A minibinder against bacteriochlorophyll 4-vinyl reductase

A tryptophan, with its broad, flat ring, was the most distinctive residue of the binding site on this target, a bacteriochlorophyll 4-vinyl reductase from a Gemmatimonadota bacterium. The binder was a 71-residue miniprotein with three helices and a C-terminal tail. All the structures and binding outcomes described here are computational predictions, not experimental measurements.

Target sequence: MGATLAPPRTEPAARIGPNAVIQLVAAMQARWGERFAESLLAEATEYTPDTLPEAMIDEGEARALAHLLLDRVGAAAALPVLRDAGHRTADYLLANRIPPPAQWVIRLLPRRLGLRLLLAAITRHAWTFAGSGRFVVRWVGTWPALVFEGCTMCRGLHGDRPMCDYYAGTFERLLAVLISPAASVVEVECQALGAATCRFRLDGMS

Starting binder: QRDRDDRDAAREQRRRHQEQQPDDDDPLDFLLKAVLKALLANDNVSGSLRRPLREVYDFFFSEDSLDYFMF

Predicted structure:
Amino acid sequence: MGATLAPPRTEPAARIGPNAVIQLVAAMQARWGERFAESLLAEATEYTPDTLPEAMIDEGEARALAHLLLDRVGAAAALPVLRDAGHRTADYLLANRIPPPAQWVIRLLPRRLGLRLLLAAITRHAWTFAGSGRFVVRWVGTWPALVFEGCTMCRGLHGDRPMCDYYAGTFERLLAVLISPAASVVEVECQALGAATCRFRLDGMS
Amino acid sequence: QRDRDDRDAAREQRRRHQEQQPDDDDPLDFLLKAVLKALLANDNVSGSLRRPLREVYDFFFSEDSLDYFMF
């Protein structure tokens, strides 16, 4: 029944930025070497290290690679590497995409104001990582919760722990560079555990 | 060719995502946007400052830019 309620009209798969693949490959190379990364990349996608994309990609390609890593080496070994890929993604954004004057505006504001401005910018640009999902920030007073509905990377996973370290790593590195050096981000609810959404808590903000 | 189709698809995905976002009247956003618009409209602002000011405005507030924050 479901999937053929009129076949999905070949709607284009939602696209995301390519860093989810590029930086995961780099993180896997750093941890297990170039042969390991090339092998997984070839199994999960049509890319090779020499043909990595420079434009928006099908979200399913990033998901397939992340899921294959989790299946191949287990969550305990994979999640730190996914978080490292997130750190690498944030570093790329800081070096290549976020204009230095915008970074200085965020850094020069008092932390609470800089945080609101940064999270608003992440939300405005979330179309580049959320794909077919939806990313929002919910504020309870001065305490933000980052909420990812239909989370792109963990979709279809079932596990015993939160699985979205790629996003947590990206957010925490941006926060550490622009807001508070002690910042970290913890996924406290995950759809892979059966939660309705993926939810992230910010630590180290004061 | 293919680049144009990719940009058109990116604009549509951006538009769809932005329509799903809650409307938010944050006073900080309003004030910063207004200050940047005034500076960009002022002919007395140094020419060397116009590009940085435009980049800040586009990054935080522009609905038309595709290039600044790509995961």
């Amino acid at each position: 029944m479901g999937a053929t309620l009129a076949p999905p009209r070949t709607e284009p798969a939602a696209r995301i930025g390519p860093n989810a693949v590029i930086q995961l490959v780099a993180a896997m190379q750093a941890r297990w070497g170039e042969r390991f990364a090339e092998s997984l990349l070839a199994e999960a996608t049509e890319y090779t290290p020499d043909t990595l994309p420079e434009a928006m990609i099908d979200e399913g390609e990033a998901r397939a690679l992340a899921h294959l890593l989790l299946d191949r080496v287990g969550a305990a070994a994979a999640l730190p590497v996914l978080r490292d890929a997130g750190h690498r993604t944030a570093d790329y954004l800081l070096a290549n995409r976020i204009p230095p004057p915008a970074q200085w505006v965020i850094r020069l504001l008092p932390r609470r104001l800089g945080l609101r401005l940064l999270l608003a910018a992440i939300t405005r640009h979330a179309w580049t990582f959320a794909g077919s999902g939806r990313f929002v920030v919910r504020w309870v007073g001065t305490w933000p919760a980052l909420v990812f509905e239909g989370c792109t990377m963990c979709r279809g996973l079932h596990g015993d722990r939160p699985m979205c370290d790629y996003y947590a790593g990206t957010f925490e590195r941006l926060l550490a560079v622009l807001i508070s050096p002690a910042a970290s981000v913890v996924e406290v609810e995950c759809q892979a555990l059966g939660a309705a959404t993926c939810r992230f808590r910010l630590d180290g903000m004061s | 060719q293919r680049d144009r189709d990719d940009r058109d698809a990116a604009r549509e995905q951006r538009r769809r995502h932005q329509e799903q976002q809650p409307d938010d009247d944050d006073p900080l956003d309003f004030l910063l946007k207004a200050v940047l618009k005034a500076l960009l409209a002022n002919d007395n602002v140094s020419g060397s400052l116009r590009r940085p000011l435009r980049e800040v405005y586009d990054f935080f507030f522009s609905e038309d830019s595709l290039d600044y924050f790509m995961f």

That tryptophan, the target's W127, was touched by both the binder's first helix and its tail. The binder's third helix lay against a largely nonpolar surface that included the target's P99, A102, L117 and A121, and its final residue, F71, reached the target's N19, L93 and F129. Each mutant was made from the best design so far, called the reference, and compared with it.

The first mutant, Q21F with E55Q, was expected to be a stronger binder than the starting design. The binder's Q21, in a loop, had touched the target's T123 and hydrogen-bonded to the backbone of its F135. Phenylalanine lay instead against the target's G133 and R134, where the glycine may have left room for a flat ring. The binder's Q55 kept glutamate's contact with the target's P99, without the charge. Neither mutation could be credited alone, and both entered the reference.

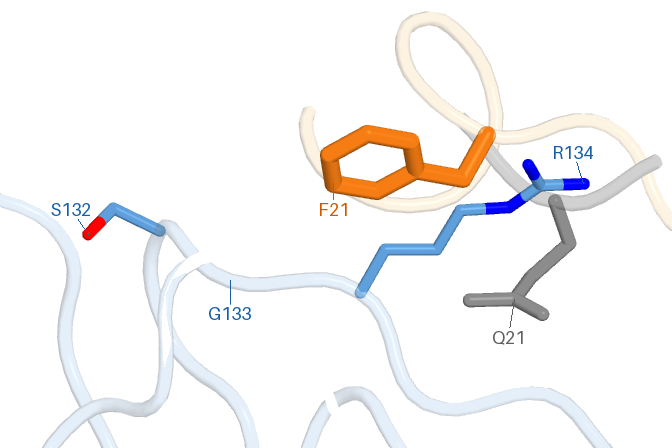
Q21F near the target's S132, G133 and R134, with the old binder laid onto the new pose, the old side chain gray, the new one orange and target residues blue. Only one of the repeated predictions is pictured each time, with dashes for its possible hydrogen bonds; the text follows the consensus of the predictions, so the two can differ.

M70P, in the tail, was expected to give a weaker binder. Methionine had spread across the target's G17, M56, R97, W127 and T128, whereas proline touched only R97 and T128. The binder's neighboring F71 also lost a hydrogen bond to the target's N19. Proline was probably too short and stiff to replace the flexible side chain, and M70 stayed.

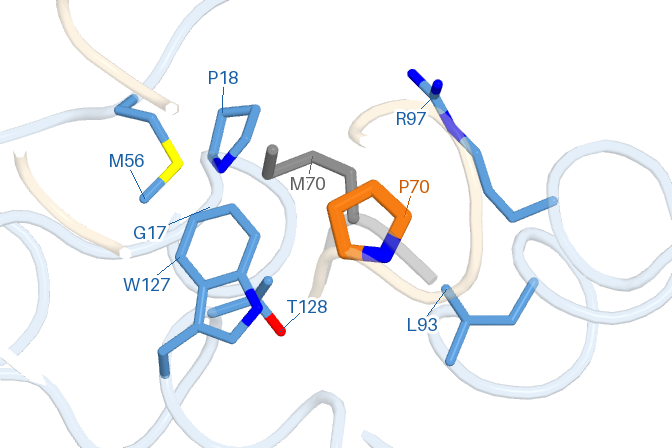
M70P amid the target's G17, M56, R97, W127 and T128.

With F59M, in the third helix, the design was expected to be a much weaker binder. Methionine kept phenylalanine's contacts with the target's I98, P99 and A102 and its backbone hydrogen bond to H125, but no longer packed against A121 or H125. Lost coverage may have mattered in this setting, and the reference kept F59.

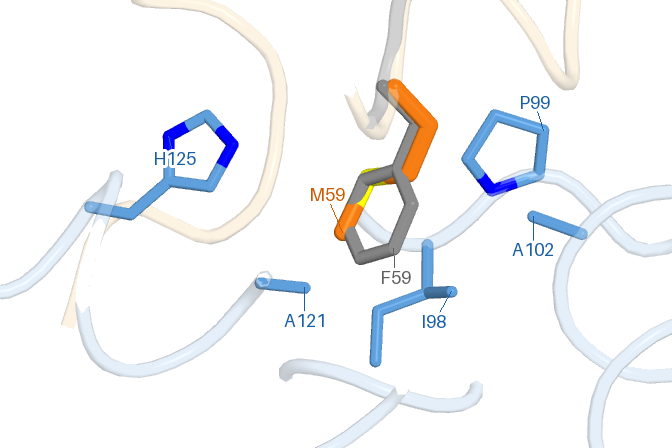
F59M with the target's I98, P99, A102, A121 and H125.

The tail mutant L66V was expected to be a stronger binder. Leucine and valine both rested on the target's W127, so the contacts did not explain the gain. Valine's smaller, branched side chain might have restrained the tail while still giving the ring a nonpolar partner. V66 was carried forward.

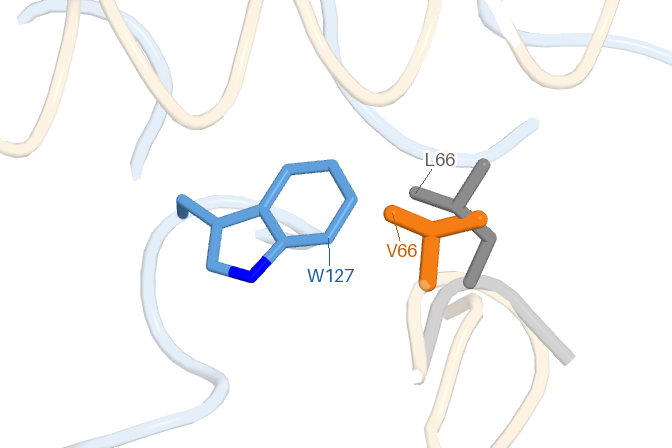
L66V beside the target's W127.

Combining D6L, D67E and F69T produced what was expected to be a weaker binder. Position 6, in the first helix, touched the target's A55 either way. In the tail, D67 had made a salt bridge and a backbone hydrogen bond to the target's R97, which the longer glutamate only grazed. F69 had nestled among the target's L93, I98, I122, H125 and L174, while the small, polar threonine hydrogen-bonded to R97 and touched W127. Either tail mutation could have been costly, and none of the three was kept.

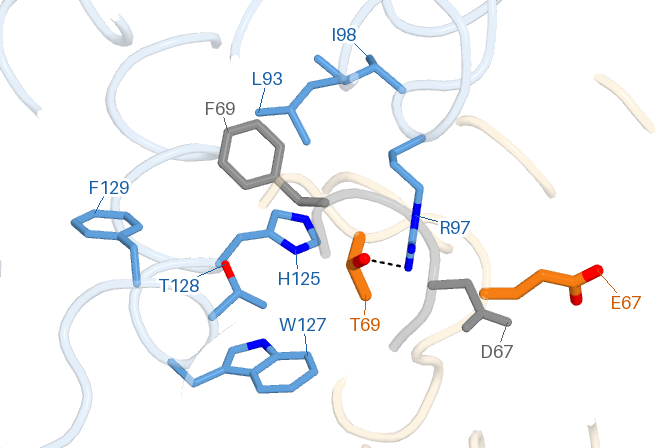
F69T and D67E near the target's L93, R97, I98, H125 and W127.

The mutant carrying F59M, F60Y and Y68F was expected to be a stronger binder. In the third helix, Y60 gave up phenylalanine's contacts with the target's A102 and I106, added A120, and hydrogen-bonded to the backbone of L117, as a hydroxyl-bearing ring can. The binder's F68 stayed on the target's P99, trading backbone hydrogen bonding with I98 for a bond to H125. M59 again covered less than phenylalanine had, although the binder's F69 now reached the target's A121. Since F59M alone had fared badly, its companions apparently offset or altered its effect. All three joined the reference.

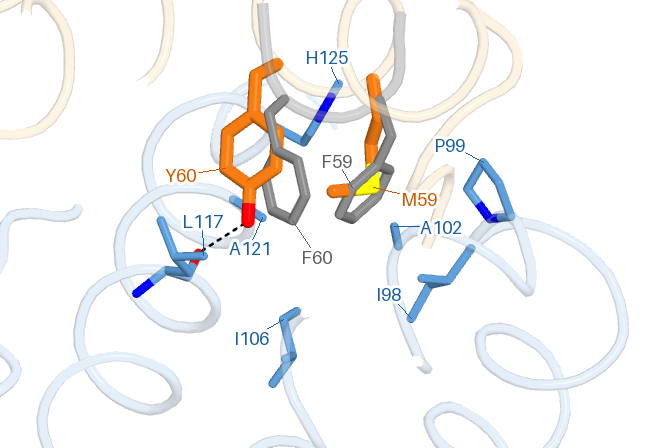
F60Y and F59M with the target's P99, A102, I106, L117, A121 and H125.

R2P, A10Y and F61I together were expected to make a much weaker binder. Position 2 had no steady contact before or after, Y10 touched the target's M56 and W127 just as alanine had, and I61 gained a backbone hydrogen bond to the target's R124. Elsewhere the first helix lost contacts with the target's P12, A14 and A55, perhaps because the bulky tyrosine displaced it. New salt bridges to the target's R116 and R134 did not rescue the mutant, and it was dropped.

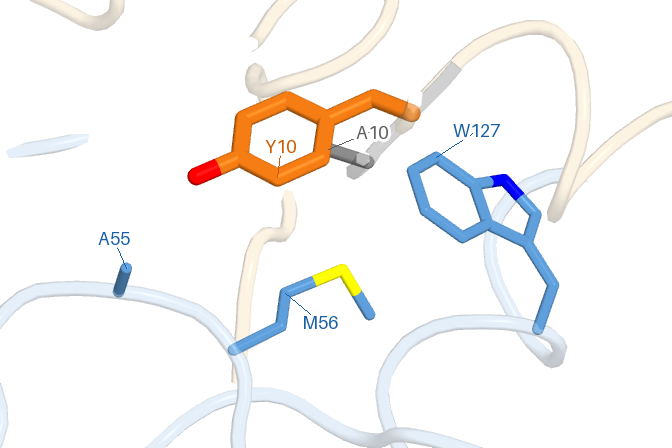
A10Y near the target's A55, M56 and W127.

Next came R14N, V56I and Y60F, a combination expected to be a far weaker binder. In the first helix, N14 still touched the target's W127 and added A126. In the third, I56 stayed on the target's P101 but exchanged A102 for V105. F60 spread over more of the nonpolar surface while losing the hydrogen bond to the target's L117. The first helix also lost contacts, so the cause could not be localized. The reference was unchanged.

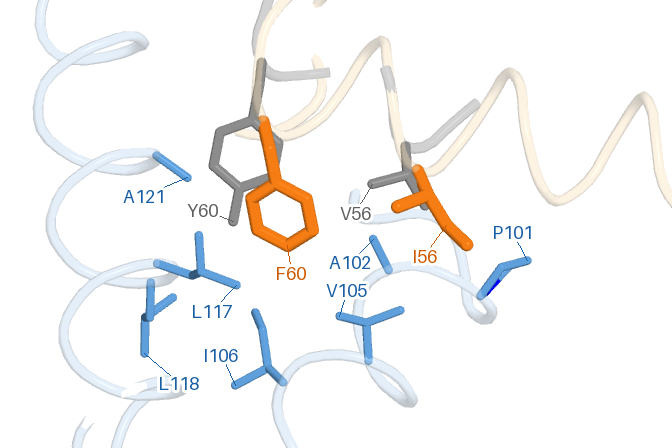
Y60F and V56I with the target's P101, A102, V105, I106, L117 and A121.

When L28V accompanied V56I and Y60F, the mutant was also expected to be a much weaker binder. The binder's L28, in the second helix, had touched the target's R116 and L117, but the shorter valine reached only R116. I56 again moved from the target's A102 to V105, and F60 lost both A120 and the hydrogen bond to L117. A looser hold around L117 was one plausible cause. None was retained.

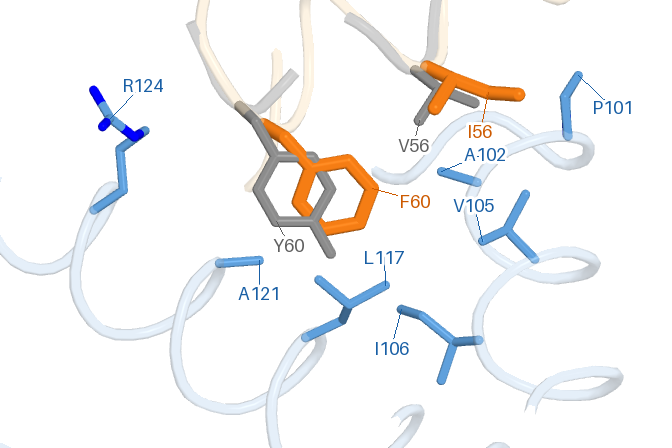
Y60F and V56I near the target's P101, V105, L117, A121 and R124.

Pairing H17Y with Y60F was expected to yield a weaker binder. The binder's H17, in the first helix, had rested on the target's W127 and hydrogen-bonded to the backbone of G131. The larger tyrosine added the target's A126, A130 and R134 and bonded to the backbone of F135 instead. F60 again lacked the bond to the target's L117, and the wider reach of Y17 evidently did not make up for what was lost. Both were set aside.

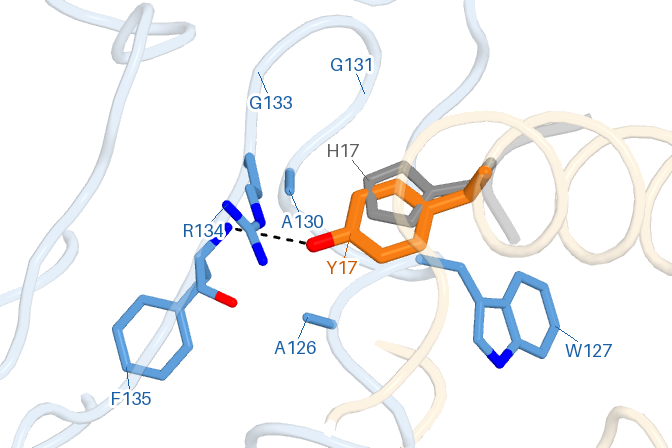
H17Y with the target's A126, W127, A130, G131, R134 and F135.

The mutant with R14N, V56I and M59F was expected to be a far weaker binder. N14 hydrogen-bonded to the target's W127, I56 kept valine's partners, and F59 regained the target's I98 and A121. These looked like local gains, but the first helix lost contacts with the target's M56 and P12, which may have outweighed them. The reference stood.

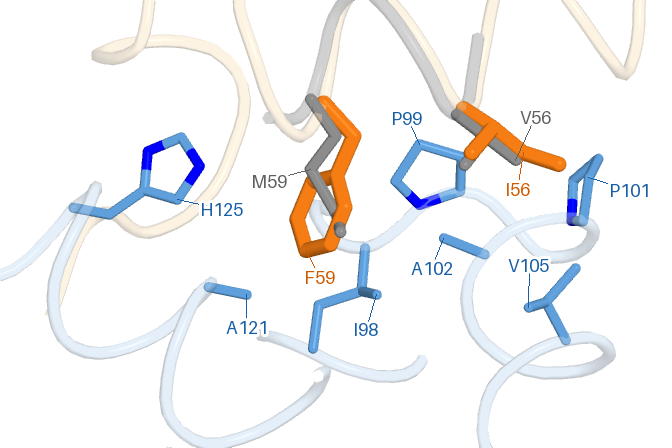
M59F and V56I near the target's I98, P99, P101, A102 and A121.

R14M with F68L was expected to be about as strong a binder as the reference. Methionine lay on the target's W127 as arginine had, and leucine preserved the packing on the target's P99 and the backbone hydrogen bond to H125. This suggested that neither the charge at 14 nor the ring at 68 was essential. With no clear gain, the pair was not adopted.

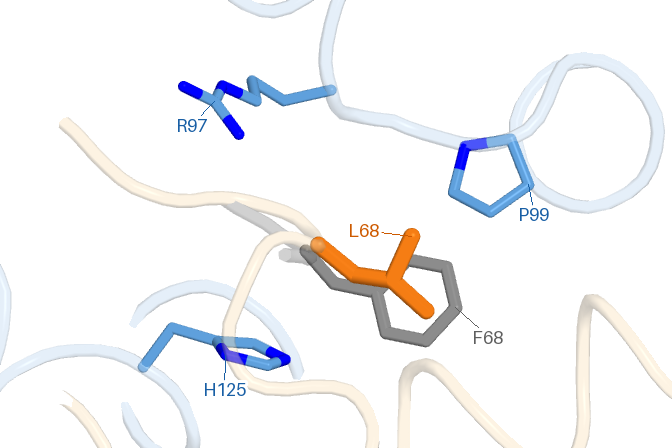
F68L with the target's R97, P99 and H125.

A much weaker binder was expected from R14N and M59F without V56I. N14 again bonded to the target's W127 and F59 again added I98 and A121, while the first helix lost contacts with the target's M56 and P12. Asparagine is short and a poor helix former, so it might have failed where arginine and methionine served. Alternatively, F59 might have fitted badly beside the binder's Y60. The two were not separated, and neither was kept.

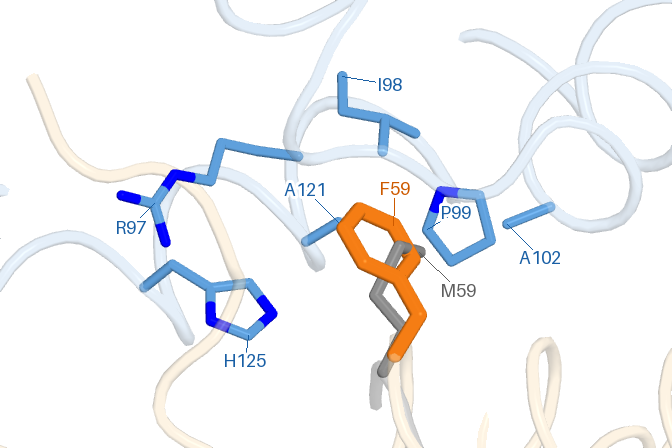
M59F among the target's R97, I98, P99, A102, A121 and H125.

A10Y combined with M70P was expected to be a far weaker binder. Y10 added the target's A55, but P70 lost M56, W127 and T128, despite gaining a backbone hydrogen bond to N19. The binder's D67 and F69 also lost bonds to the target's R97, suggesting that proline disturbed the tail beyond its own position. The mutant was discarded.

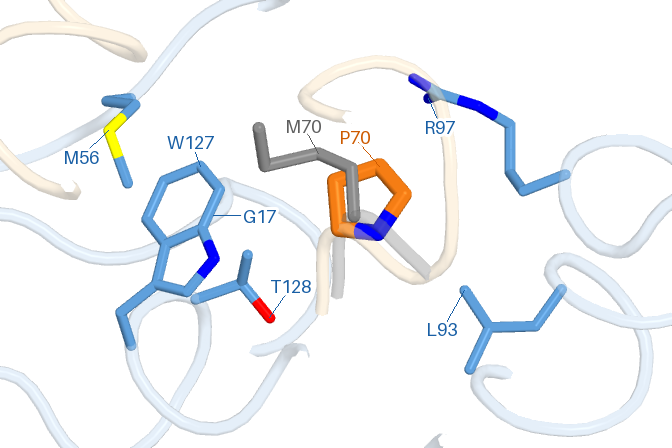
M70P near the target's G17, M56, R97, W127 and T128.

On its own, Y60F was expected to make a weaker binder. Phenylalanine still packed against the target's L117 and A121 and kept the backbone hydrogen bond to R124, but lost A120 and the bond to the backbone of L117. Because only a hydroxyl was removed, this comparison isolated its value, which probably lay in that bond. Y60 remained.

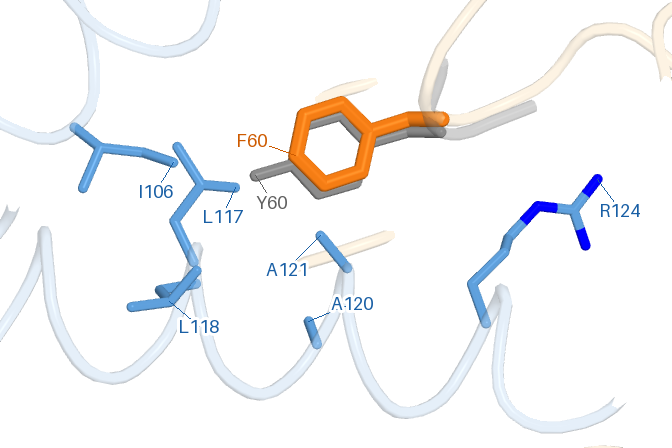
Y60F with the target's L117, A120, A121 and R124.

With P52Q and Y60F together, the design was expected to be a much weaker binder. Position 52, in the third helix, touched the target's P101 as either residue. F60 gained the target's A102 and I106 but lost its bond to L117, and the binder's D67 lost its salt bridge to the target's R97. The drop exceeded that for Y60F alone, hinting that proline helped shape the helix or packed better than polar glutamine. Neither was carried forward.

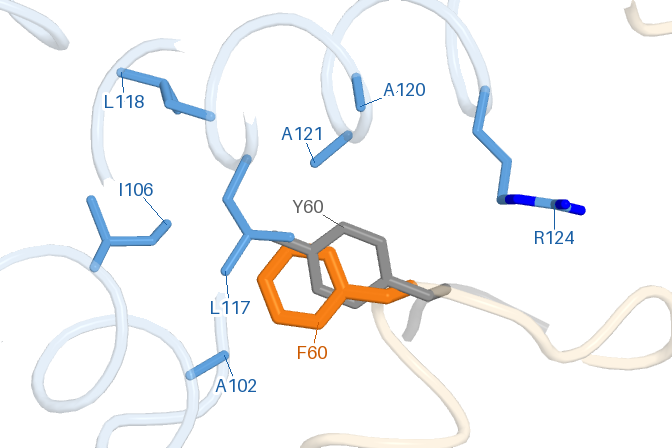
Y60F near the target's A102, I106, L117, A120 and A121.

H17Y with M70P was expected to be a weaker binder. Y17 again reached the target's A126, A130, R134 and F135, while P70 lost M56 and W127, and the binder's D67 and F69 lost bonds to the target's R97. The tail's losses probably dominated, leaving the worth of H17Y alone unknown. The reference was retained.

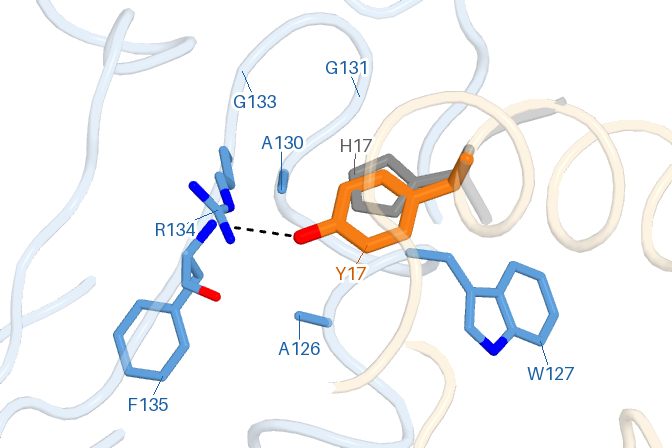
H17Y beside the target's A126, W127, A130, G131, R134 and F135.

The best design overall carried Q21F, E55Q, F59M, F60Y, L66V and Y68F. It had a confidently modelled interface and was expected to be a far stronger binder than the starting design.

Final binder: QRDRDDRDAAREQRRRHQEQFPDDDDPLDFLLKAVLKALLANDNVSGSLRRPLRQVYDMYFSEDSVDFFMF

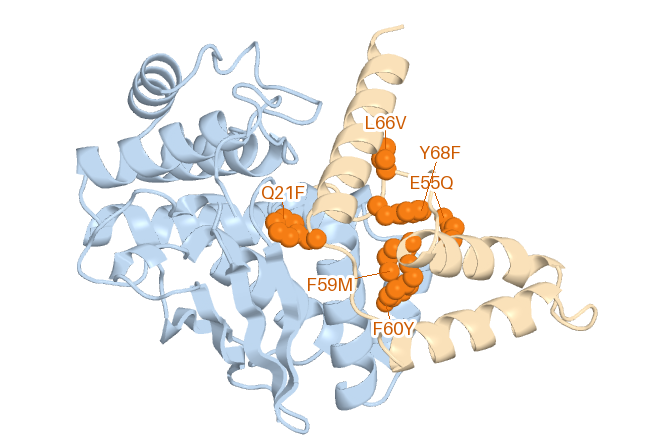
The whole final complex, with the target pale blue, the binder pale orange and side chains that differ from the start as orange spheres.

Around the target's W127, the predictions favored a compact valine at binder position 66, a flexible methionine at 70, and a long side chain, arginine or methionine, at 14. On the target's nonpolar helical surface they favored tyrosine at 60, hydrogen-bonded to the backbone of L117, flanked by P52, V56 and L28. Methionine at 59 succeeded only alongside Y60 and F68, and F21 and Q55 were supported only as a pair. In the tail, the favored design had aspartate at 67 for the target's R97, a nonpolar residue at 68 for its P99, and phenylalanines at 69 and 71, the latter never varied.

The clearest things to avoid were proline at 70 and loss of the hydroxyl at 60. The predictions also disfavored every mutant containing A10Y, R14N or V56I, though none of these was tested alone. Above all, they favored keeping the first helix, third helix and tail seated together, since extra contacts in one place often failed to pay for losses in another.